A minibinder against a gammaproteobacterial glutamyl-tRNA synthetase

A loop proline stood out in the otherwise largely helical binding site on the target, glutamyl-tRNA synthetase from Gammaproteobacteria. All structures and effects on binding described here came from computed models of the complex, and none was measured.

Target sequence: MKLLGERCKTLKEMAQSCRYFYEDFAEFDADAAKKHLRPVARQPLEVVRDKLAAITDWTAENVHHAIQATADELEVGMGKVGMPLRVAVTGAGQSPALDVTVHAIGKTRSIERINKALDFIAERENQQ

Starting binder sequence: SYEEILEELVERLKALFAEEIENYEELISERLLYEIARWFYFVHIAGIEEEFYAREFGGEENQ

Predicted complex (target, then binder):
């Protein structure tokens, strides 16, 4: 209980927010999706999904390289890829380091969640 | 020290996950525990949340 007083409660809340590592989620967080699952994110998500799918040796390092390669190919900042990707794979706006997060979630589940995020973006455009 | 705080966070995270997840070690690796602890440290102890997210995308990459 040293220097972690009130922070022990915050640590518990953060740990409880990590269900996306081992549970599927039904919906994206509304605020996170509103901010990051926008039409401009479609291309970054499609490209990063395809690069993730192409990884043969699934490691956090190769996940990082796929994210970086996506940003490089599209000539955008890493945040333009990473922020929508984080929302896609976690349903939330906050997580541990993204490359570790995607790696821990796994390739198959990450791709499925990216596709659901792309569906969300498409549905959002149809409801205007 | 940072290392001592990190080790304490990991031990507390193990206890927290064990309370909520029957077989947490099969679902949450030791490496992931350390990354969650690092996440907590930089966001809530060091108070550099924005820098934490900026750095993870390689924005500090040598050009």
């Amino acid at each position: 209980m040293k220097l972690l007083g009130e922070r022990c409660k915050t640590l518990k809340e953060m740990a409880q927010s990590c269900r996306y590592f081992y549970e599927d989620f039904a919906e994206f967080d509304a605020d996170a999706a509103k901010k990051h699952l926008r039409p401009v994110a479609r291309q970054p998500l499609e490209v990063v999904r395809d690069k993730l799918a192409a990884i043969t040796d699934w490691t956090a390092e190769n996940v990082h390289h796929a994210i970086q390669a996506t940003a490089d190919e599209l000539e955008v900042g890493m945040g333009k890829v990473g922020m929508p990707l984080r929302v896609a794979v976690t349903g939330a706006g906050q997580s541990p380091a993204l490359d570790v997060t995607v790696h821990a979630i796994g390739k198959t589940r990450s791709i499925e969640r990216i596709n659901k995020a792309l569906d969300f973006i498409a549905e959002r455009e149809n409801q205007q | 020290s940072y290392e001592e705080i990190l080790e304490e966070l990991v031990e507390r995270l193990k206890a927290l996950f064990a309370e909520e997840i029957e077989n947490y070690e099969e679902l949450i690796s030791e490496r992931l525990l350390y990354e969650i602890a690092r996440w907590f440290y930089f966001v809530h102890i060091a108070g550099i949340e924005e820098e934490f997210y900026a750095r993870e995308f390689g924005g500090e990459e040598n050009q």

The starting binder had 63 residues and three helices. Helix 1 lay against target Leu11 and Ala15, helix 2 reached from target Arg7 to target Ala104, and helix 3 met target Arg86 and Leu98. Binder Trp39 and Phe52 both touched the proline, target Pro96. Each design was built on and compared with the template, meaning the best design up to that point. Residues below belong to the binder unless marked as the target's.

1. Glutamate in place of Arg12 and tyrosine in place of Glu49 left the modelled interface about as good as before. In helix 1, Glu12 still touched target Leu11 but no longer target Leu4. In helix 3, Tyr49 rested against target Gln94, where glutamate had formed a hydrogen bond. The backbone of His44 also lost its hydrogen bond to target Arg7. The starting binder remained the template.

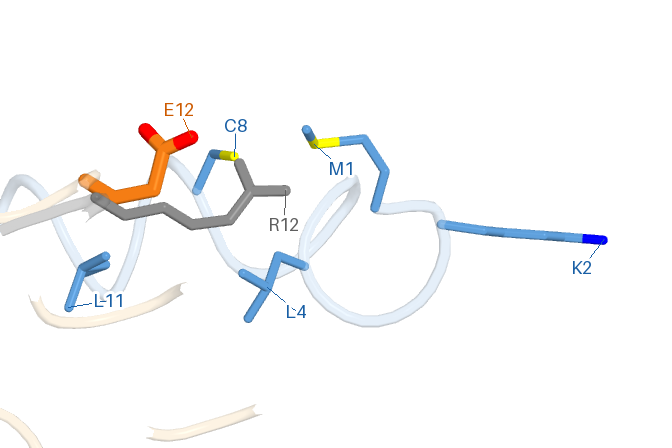
Glutamate (orange) in place of Arg12 (gray), with target residues including Leu4, Cys8 and Leu11 in blue. Each close-up shows one of several predicted models, with close polar atoms joined by dashes; the text counts only contacts that most of the models share.

2. Glutamate in place of Ile5 and tyrosine in place of Phe40 were predicted to improve binding. Tyr40, in helix 2, kept the ring contacts with target Thr10, Leu11 and Met14 and added hydrogen bonds to target Thr10 and the target Arg7 backbone. Position 5 made no lasting contact in either form, and helix 1 lost touch with target Leu4. The added hydroxyl offered a plausible explanation, although it was not tested alone. Both mutations entered the template.

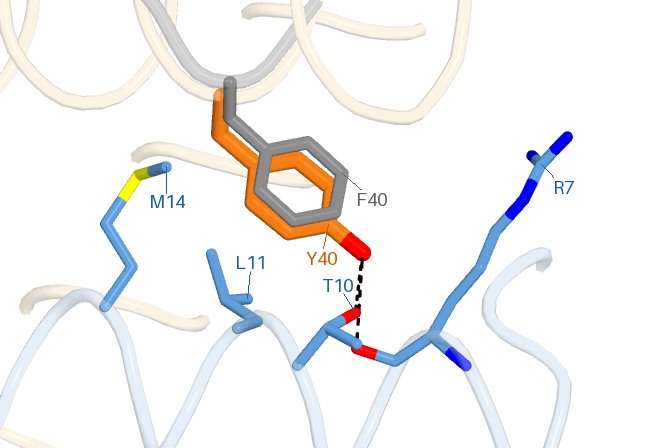
Tyrosine in place of Phe40, with target Arg7, Thr10, Leu11 and Met14.

3. With methionine in place of Leu9 and leucine in place of Glu56, predicted binding was essentially unchanged. Met9 preserved the helix 1 contact with target Leu11. In helix 3, Leu56 gave up the salt bridge to target Arg86, but met target Met78 and Gly82 and formed a backbone-to-backbone hydrogen bond with target Leu98. Nonpolar contact may have offset the lost charge pair. Neither mutation was kept.

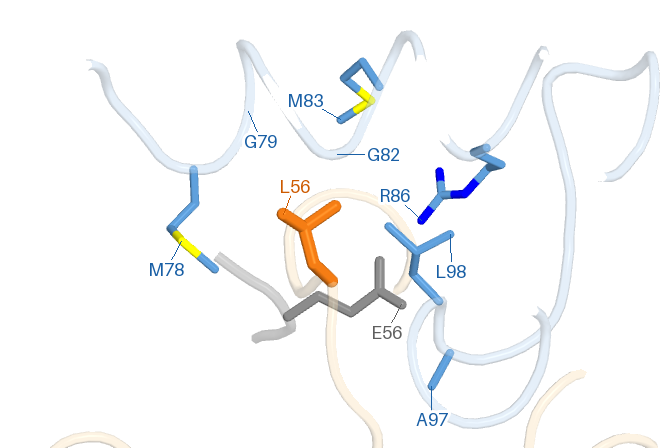
Leucine in place of Glu56, with target Met78, Gly82, Arg86 and Leu98.

4. Isoleucine in place of Leu16 and tyrosine in place of Phe52 improved the modelled interface. In helix 3, Tyr52 stayed against target Pro96 and also reached target Ala97, hydrogen-bonding to its backbone. Loops often leave backbone groups free for such a hydroxyl. In helix 1, Ile16 retained target Leu11 and Lys12 but lost target Ala15, while Glu20 gained contact with target Gln16. Other losses included the hydrogen bond from Tyr40 to target Thr10. The pair was carried forward, its separate contributions unresolved.

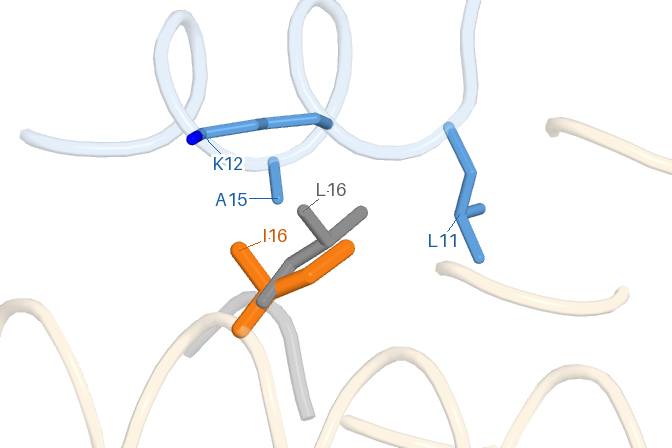
Isoleucine in place of Leu16, with target Leu11, Lys12 and Ala15.

5. Leucine in place of both Phe17 and Tyr52 was predicted to impair binding severely. The binder could not be placed reliably, so no new contacts could be read. In the template, Phe17 of helix 1 had touched target Ala15, and Tyr52 had engaged target Pro96 and Ala97. Removing both rings may have loosened two parts of the interface at once. The template was retained.

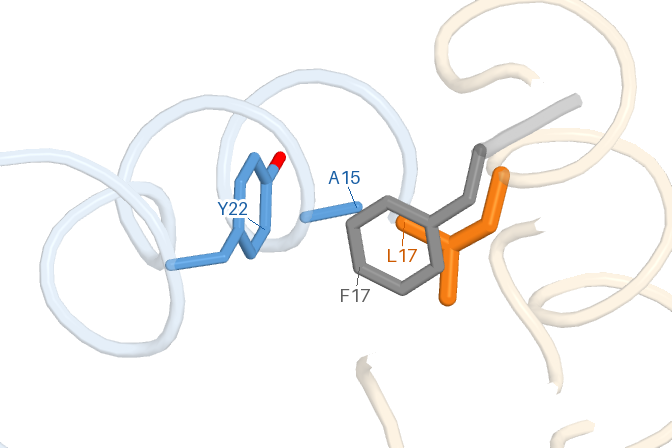
Leucine in place of Phe17, with target Ala15 and Tyr22.

6. Glutamate in place of Arg12 and leucine in place of Glu20, both in helix 1, made no appreciable difference to predicted binding. The binder shifted, Glu12 and Glu5 formed salt bridges with target Arg7, and Tyr40 regained its bond to target Thr10. Leu20 still touched target Gln16 but could not hydrogen-bond to it. Gains and losses may have cancelled, and the design was set aside.

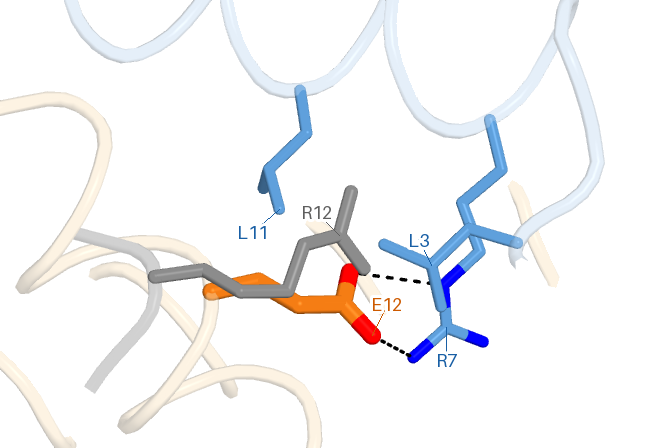
Glutamate in place of Arg12, with target Leu3, Arg7 and Leu11.

7. With valine in place of Ile36 and aspartate in place of Glu56, the modelled interface deteriorated. Val36, in helix 2, still touched target Cys18. Asp56 kept the salt bridge to target Arg86 and the hydrogen bond to the target Leu98 backbone, but lay near the negative charge of target Asp99. Either repulsion or looser packing by the smaller valine could have contributed. Neither mutation was adopted from this design.

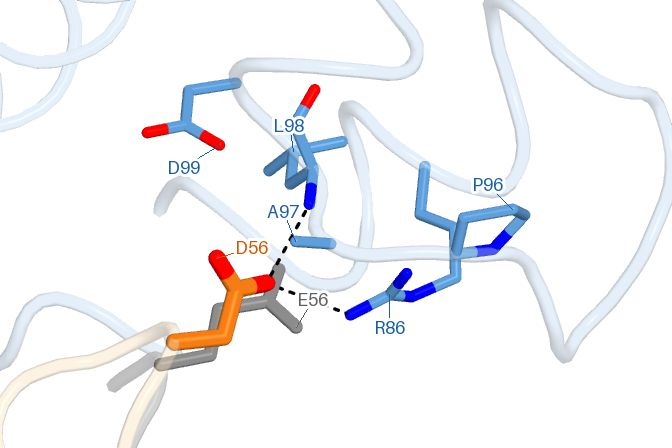
Aspartate in place of Glu56, with target Arg86, Leu98 and Asp99.

8. Leucine in place of Phe17 and tyrosine in place of Phe57 were predicted to impair binding. Leu17 lost the contact with target Ala15, whereas Tyr57, in helix 3, lay against target Gly79 as before and gained no hydrogen bond. Together with design 5, this suggested that leucine lacked the reach needed at position 17, though neither design isolated it. The template stayed as it was.

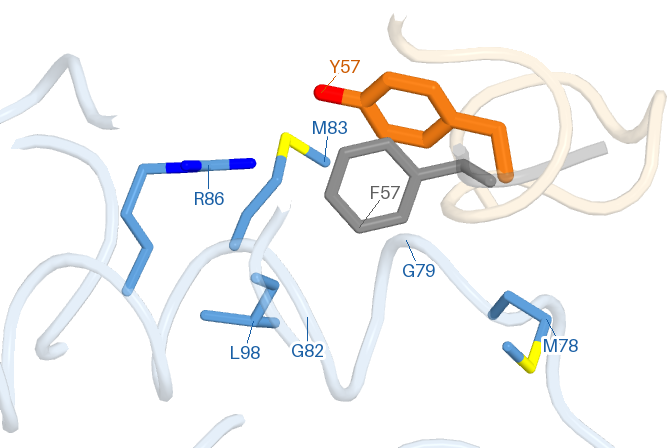
Tyrosine in place of Phe57, with target Met78, Gly79, Gly82 and Met83.

9. Threonine in place of Ile21 and aspartate in place of Glu56 improved the modelled interface. In the loop after helix 1, Thr21 kept the contact with target Tyr22 and added a hydrogen bond to it, as a branched side chain with a hydroxyl can. Asp56 again bonded to target Arg86 and Leu98 while lying near target Asp99, and His44 regained target Thr10. The contrast with design 7 suggested that the accompanying mutations made the difference. This design became the template.

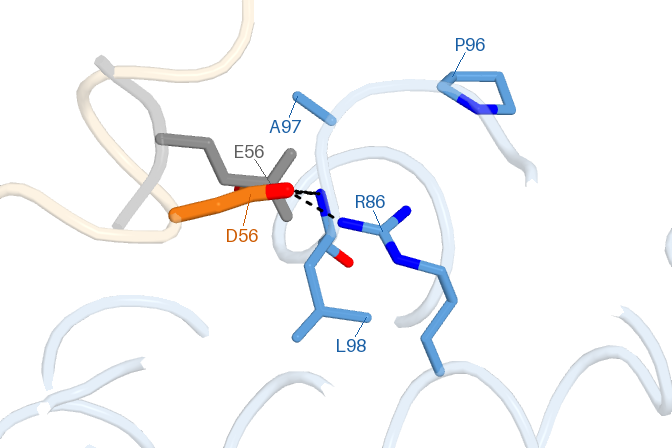
Aspartate in place of Glu56, with target Arg86, Pro96, Ala97 and Leu98.

10. Glutamate in place of both Asp56 and Gly59, in helix 3, was predicted to impair binding. Glu56 kept the bonds to target Arg86 and Leu98 and avoided the close approach to target Asp99, while position 59 had no stable target contact in either form. Trp39 gained contact with target Cys18. The contacts did not explain the decline, and both mutations were dropped.

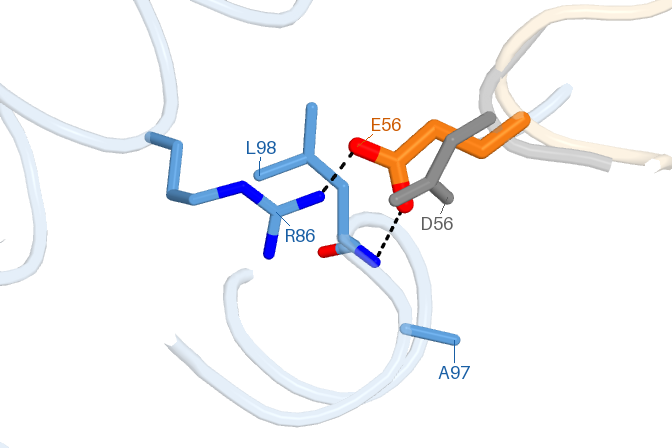
Glutamate in place of Asp56, with target Arg86, Ala97 and Leu98.

11. With phenylalanine in place of Leu32 and arginine in place of Glu60, the modelled interface deteriorated sharply. Leu32, in helix 2, had rested against target Phe21 and Ala104. The larger ring also reached target Cys18, Pro96, Val100 and Thr101, but the binder moved, and Trp39 and Tyr40 lost their hydrogen bonds to the target backbone. Position 60, in helix 3, made no lasting contact. The extra bulk may have pushed helix 2 out of place. The design was discarded.

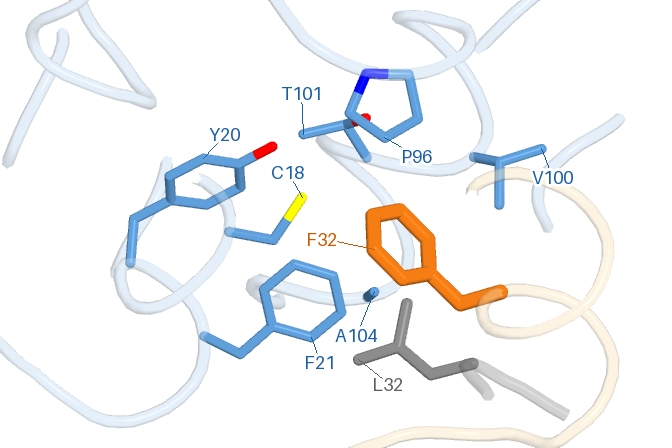
Phenylalanine in place of Leu32, with target Cys18, Phe21, Val100 and Ala104.

12. Leucine in place of Phe17 and phenylalanine in place of Leu32 were predicted to impair binding greatly. No dependable arrangement of the complex emerged, leaving the fate of their contacts with target Ala15, Phe21 and Ala104 unknown. The result was consistent with earlier indications that position 17 suited a ring and position 32 did not. The template was unchanged.

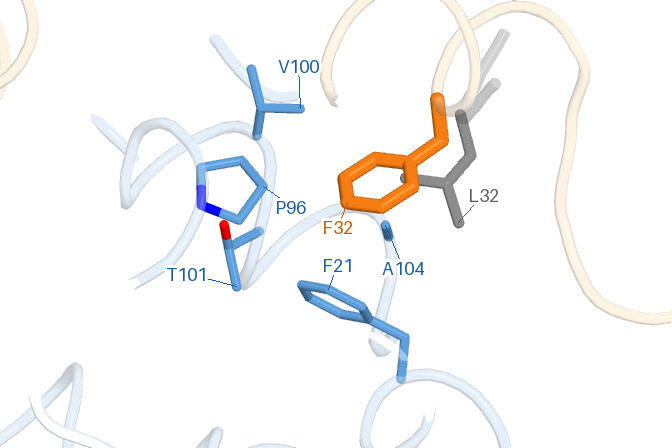
Phenylalanine in place of Leu32, with target Phe21, Pro96, Val100 and Ala104.

13. Aspartate in place of Glu20 and lysine in place of Tyr40 caused a large deterioration of the modelled interface. The shorter Asp20 only grazed target Gln16 and lost its hydrogen bond. Lys40 retained target Leu11 and Met14 but lost target Thr10 and Arg7, including the backbone bond. A flexible, charged chain probably replaced the ring poorly. Farther away, Arg55 lost its salt bridge with target Asp99. Neither mutation was kept.

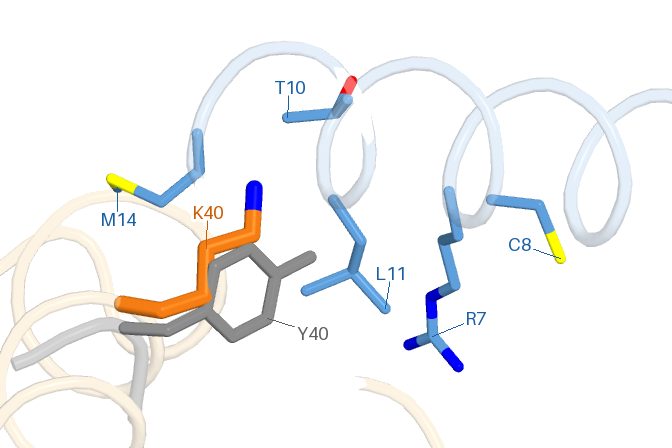
Lysine in place of Tyr40, with target Arg7, Thr10, Leu11 and Met14.

14. Histidine in place of Tyr40 and arginine in place of Glu60 were predicted to impair binding. His40 preserved contact with target Thr10, Leu11 and Met14, but the smaller ring apparently could not reach target Arg7 or its backbone. Arg60 again found no stable partner on the target. A new salt bridge from Glu20 to target Lys12 did not appear to compensate, and the template stood.

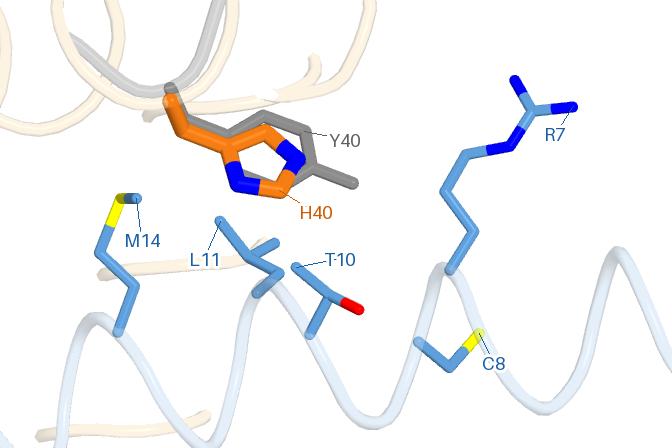
Histidine in place of Tyr40, with target Arg7, Thr10, Leu11 and Met14.

15. With isoleucine in place of Leu32 and methionine in place of Tyr52, the modelled interface deteriorated markedly. Ile32 still touched target Phe21 and Ala104, but Met52 kept none of the tyrosine's contacts with target Pro96 and Ala97. The binder shifted, breaking the bonds from Tyr53 to the target Ser95 backbone and from Arg55 to target Asp99. Loss of the ring seemed the likelier cause, although isoleucine could have contributed. The pair was rejected.

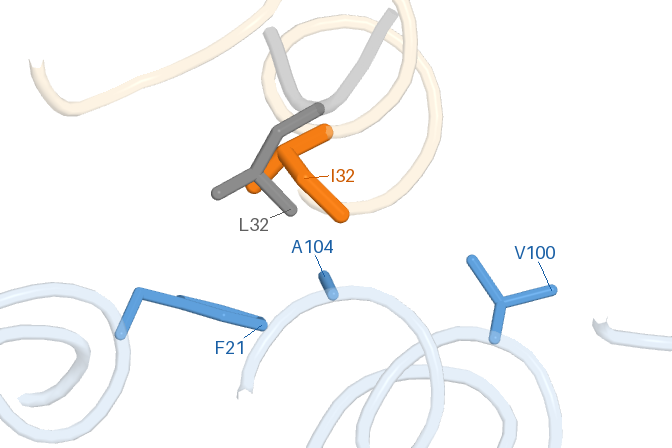
Isoleucine in place of Leu32, with target Phe21, Val100 and Ala104.

16. Isoleucine in place of Leu9 and phenylalanine in place of Asp56 were predicted to impair binding. Ile9 maintained contact with target Leu11. Phe56 lost the bonds to target Arg86 and Leu98 and merely brushed the surface, while Arg55 lost its pairing with target Asp99. Unlike leucine in design 3, the ring seemed to offer little packing in return for the missing charge. The template was retained.

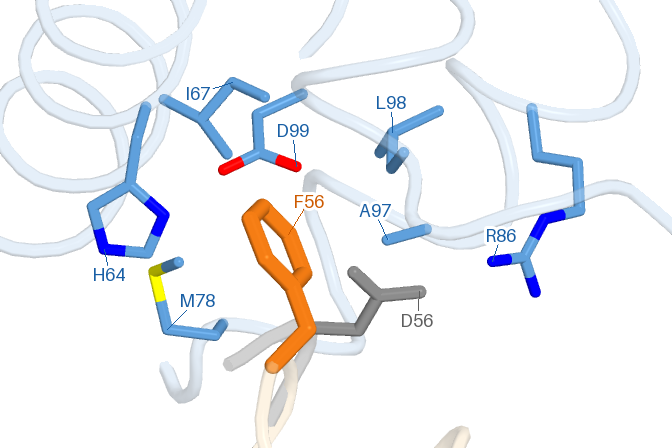
Phenylalanine in place of Asp56, with target Met78, Arg86, Leu98 and Asp99.

17. Arginine in place of Glu20 and leucine in place of Tyr40 led to a steep deterioration of the modelled interface. Arg20 scarcely met target Lys12 and Gln16 and lost the hydrogen bond to the latter, perhaps repelled by the lysine. Leu40 kept only target Met14 among the tyrosine's partners, and Leu13 lost target Leu11. Hydrophobicity alone appeared insufficient at position 40. Neither mutation was carried forward.

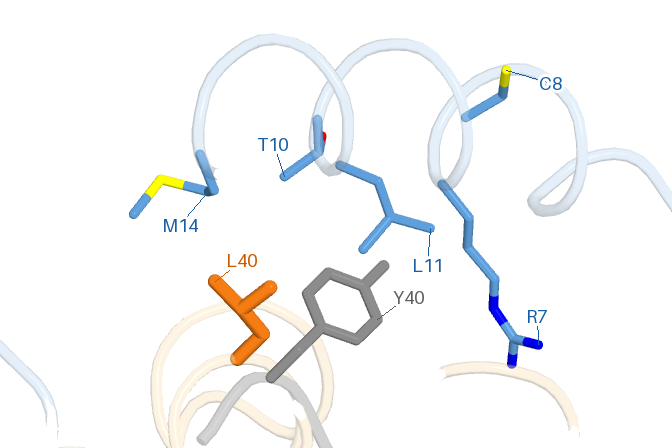
Leucine in place of Tyr40, with target Arg7, Thr10, Leu11 and Met14.

Design 9 was the best overall, with a confidently modelled interface and far better predicted binding than the starting binder. It carried glutamate in place of Ile5, isoleucine in place of Leu16, threonine in place of Ile21, tyrosine in place of both Phe40 and Phe52, and aspartate in place of Glu56.

Final binder sequence: SYEEELEELVERLKAIFAEETENYEELISERLLYEIARWYYFVHIAGIEEEYYARDFGGEENQ

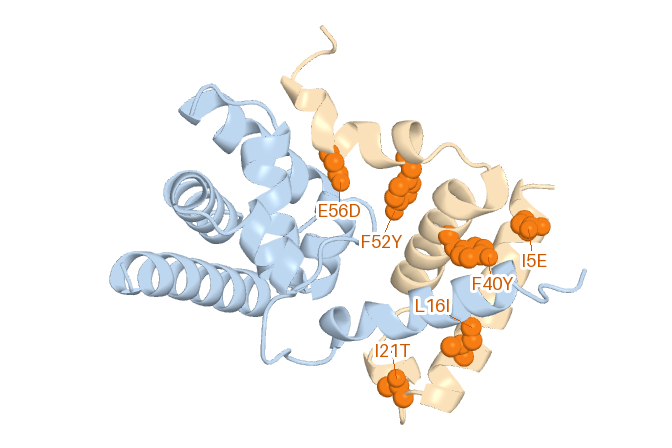
The final complex, with the target in pale blue, the binder in pale orange and the side chains that differ from the start as orange spheres.

Because mutations came in pairs, preferences at single positions remained inferences. The predictions favored aromatic side chains that both covered the target and hydrogen-bonded to its backbone: Tyr40 at target Arg7, Leu11 and Met14, and Tyr52 at target Pro96 and Ala97. Trp39, never mutated, did likewise at target Ser95 and Pro96. Nonpolar support came from Leu9, Leu13 and Ile16 around target Leu11, Phe17 at target Ala15, Ile36 at target Cys18, and Leu32 at target Phe21 and Ala104.

The favored polar residues were Thr21 at target Tyr22, Glu20 at target Gln16 and Asp56 at target Arg86, although leucine at 56 had matched glutamate. The unmutated Arg55 added a salt bridge to target Asp99. The predictions argued against giving up the rings at 17 and 52, replacing Tyr40 with lysine, histidine or leucine, and introducing phenylalanine at 32 or 56.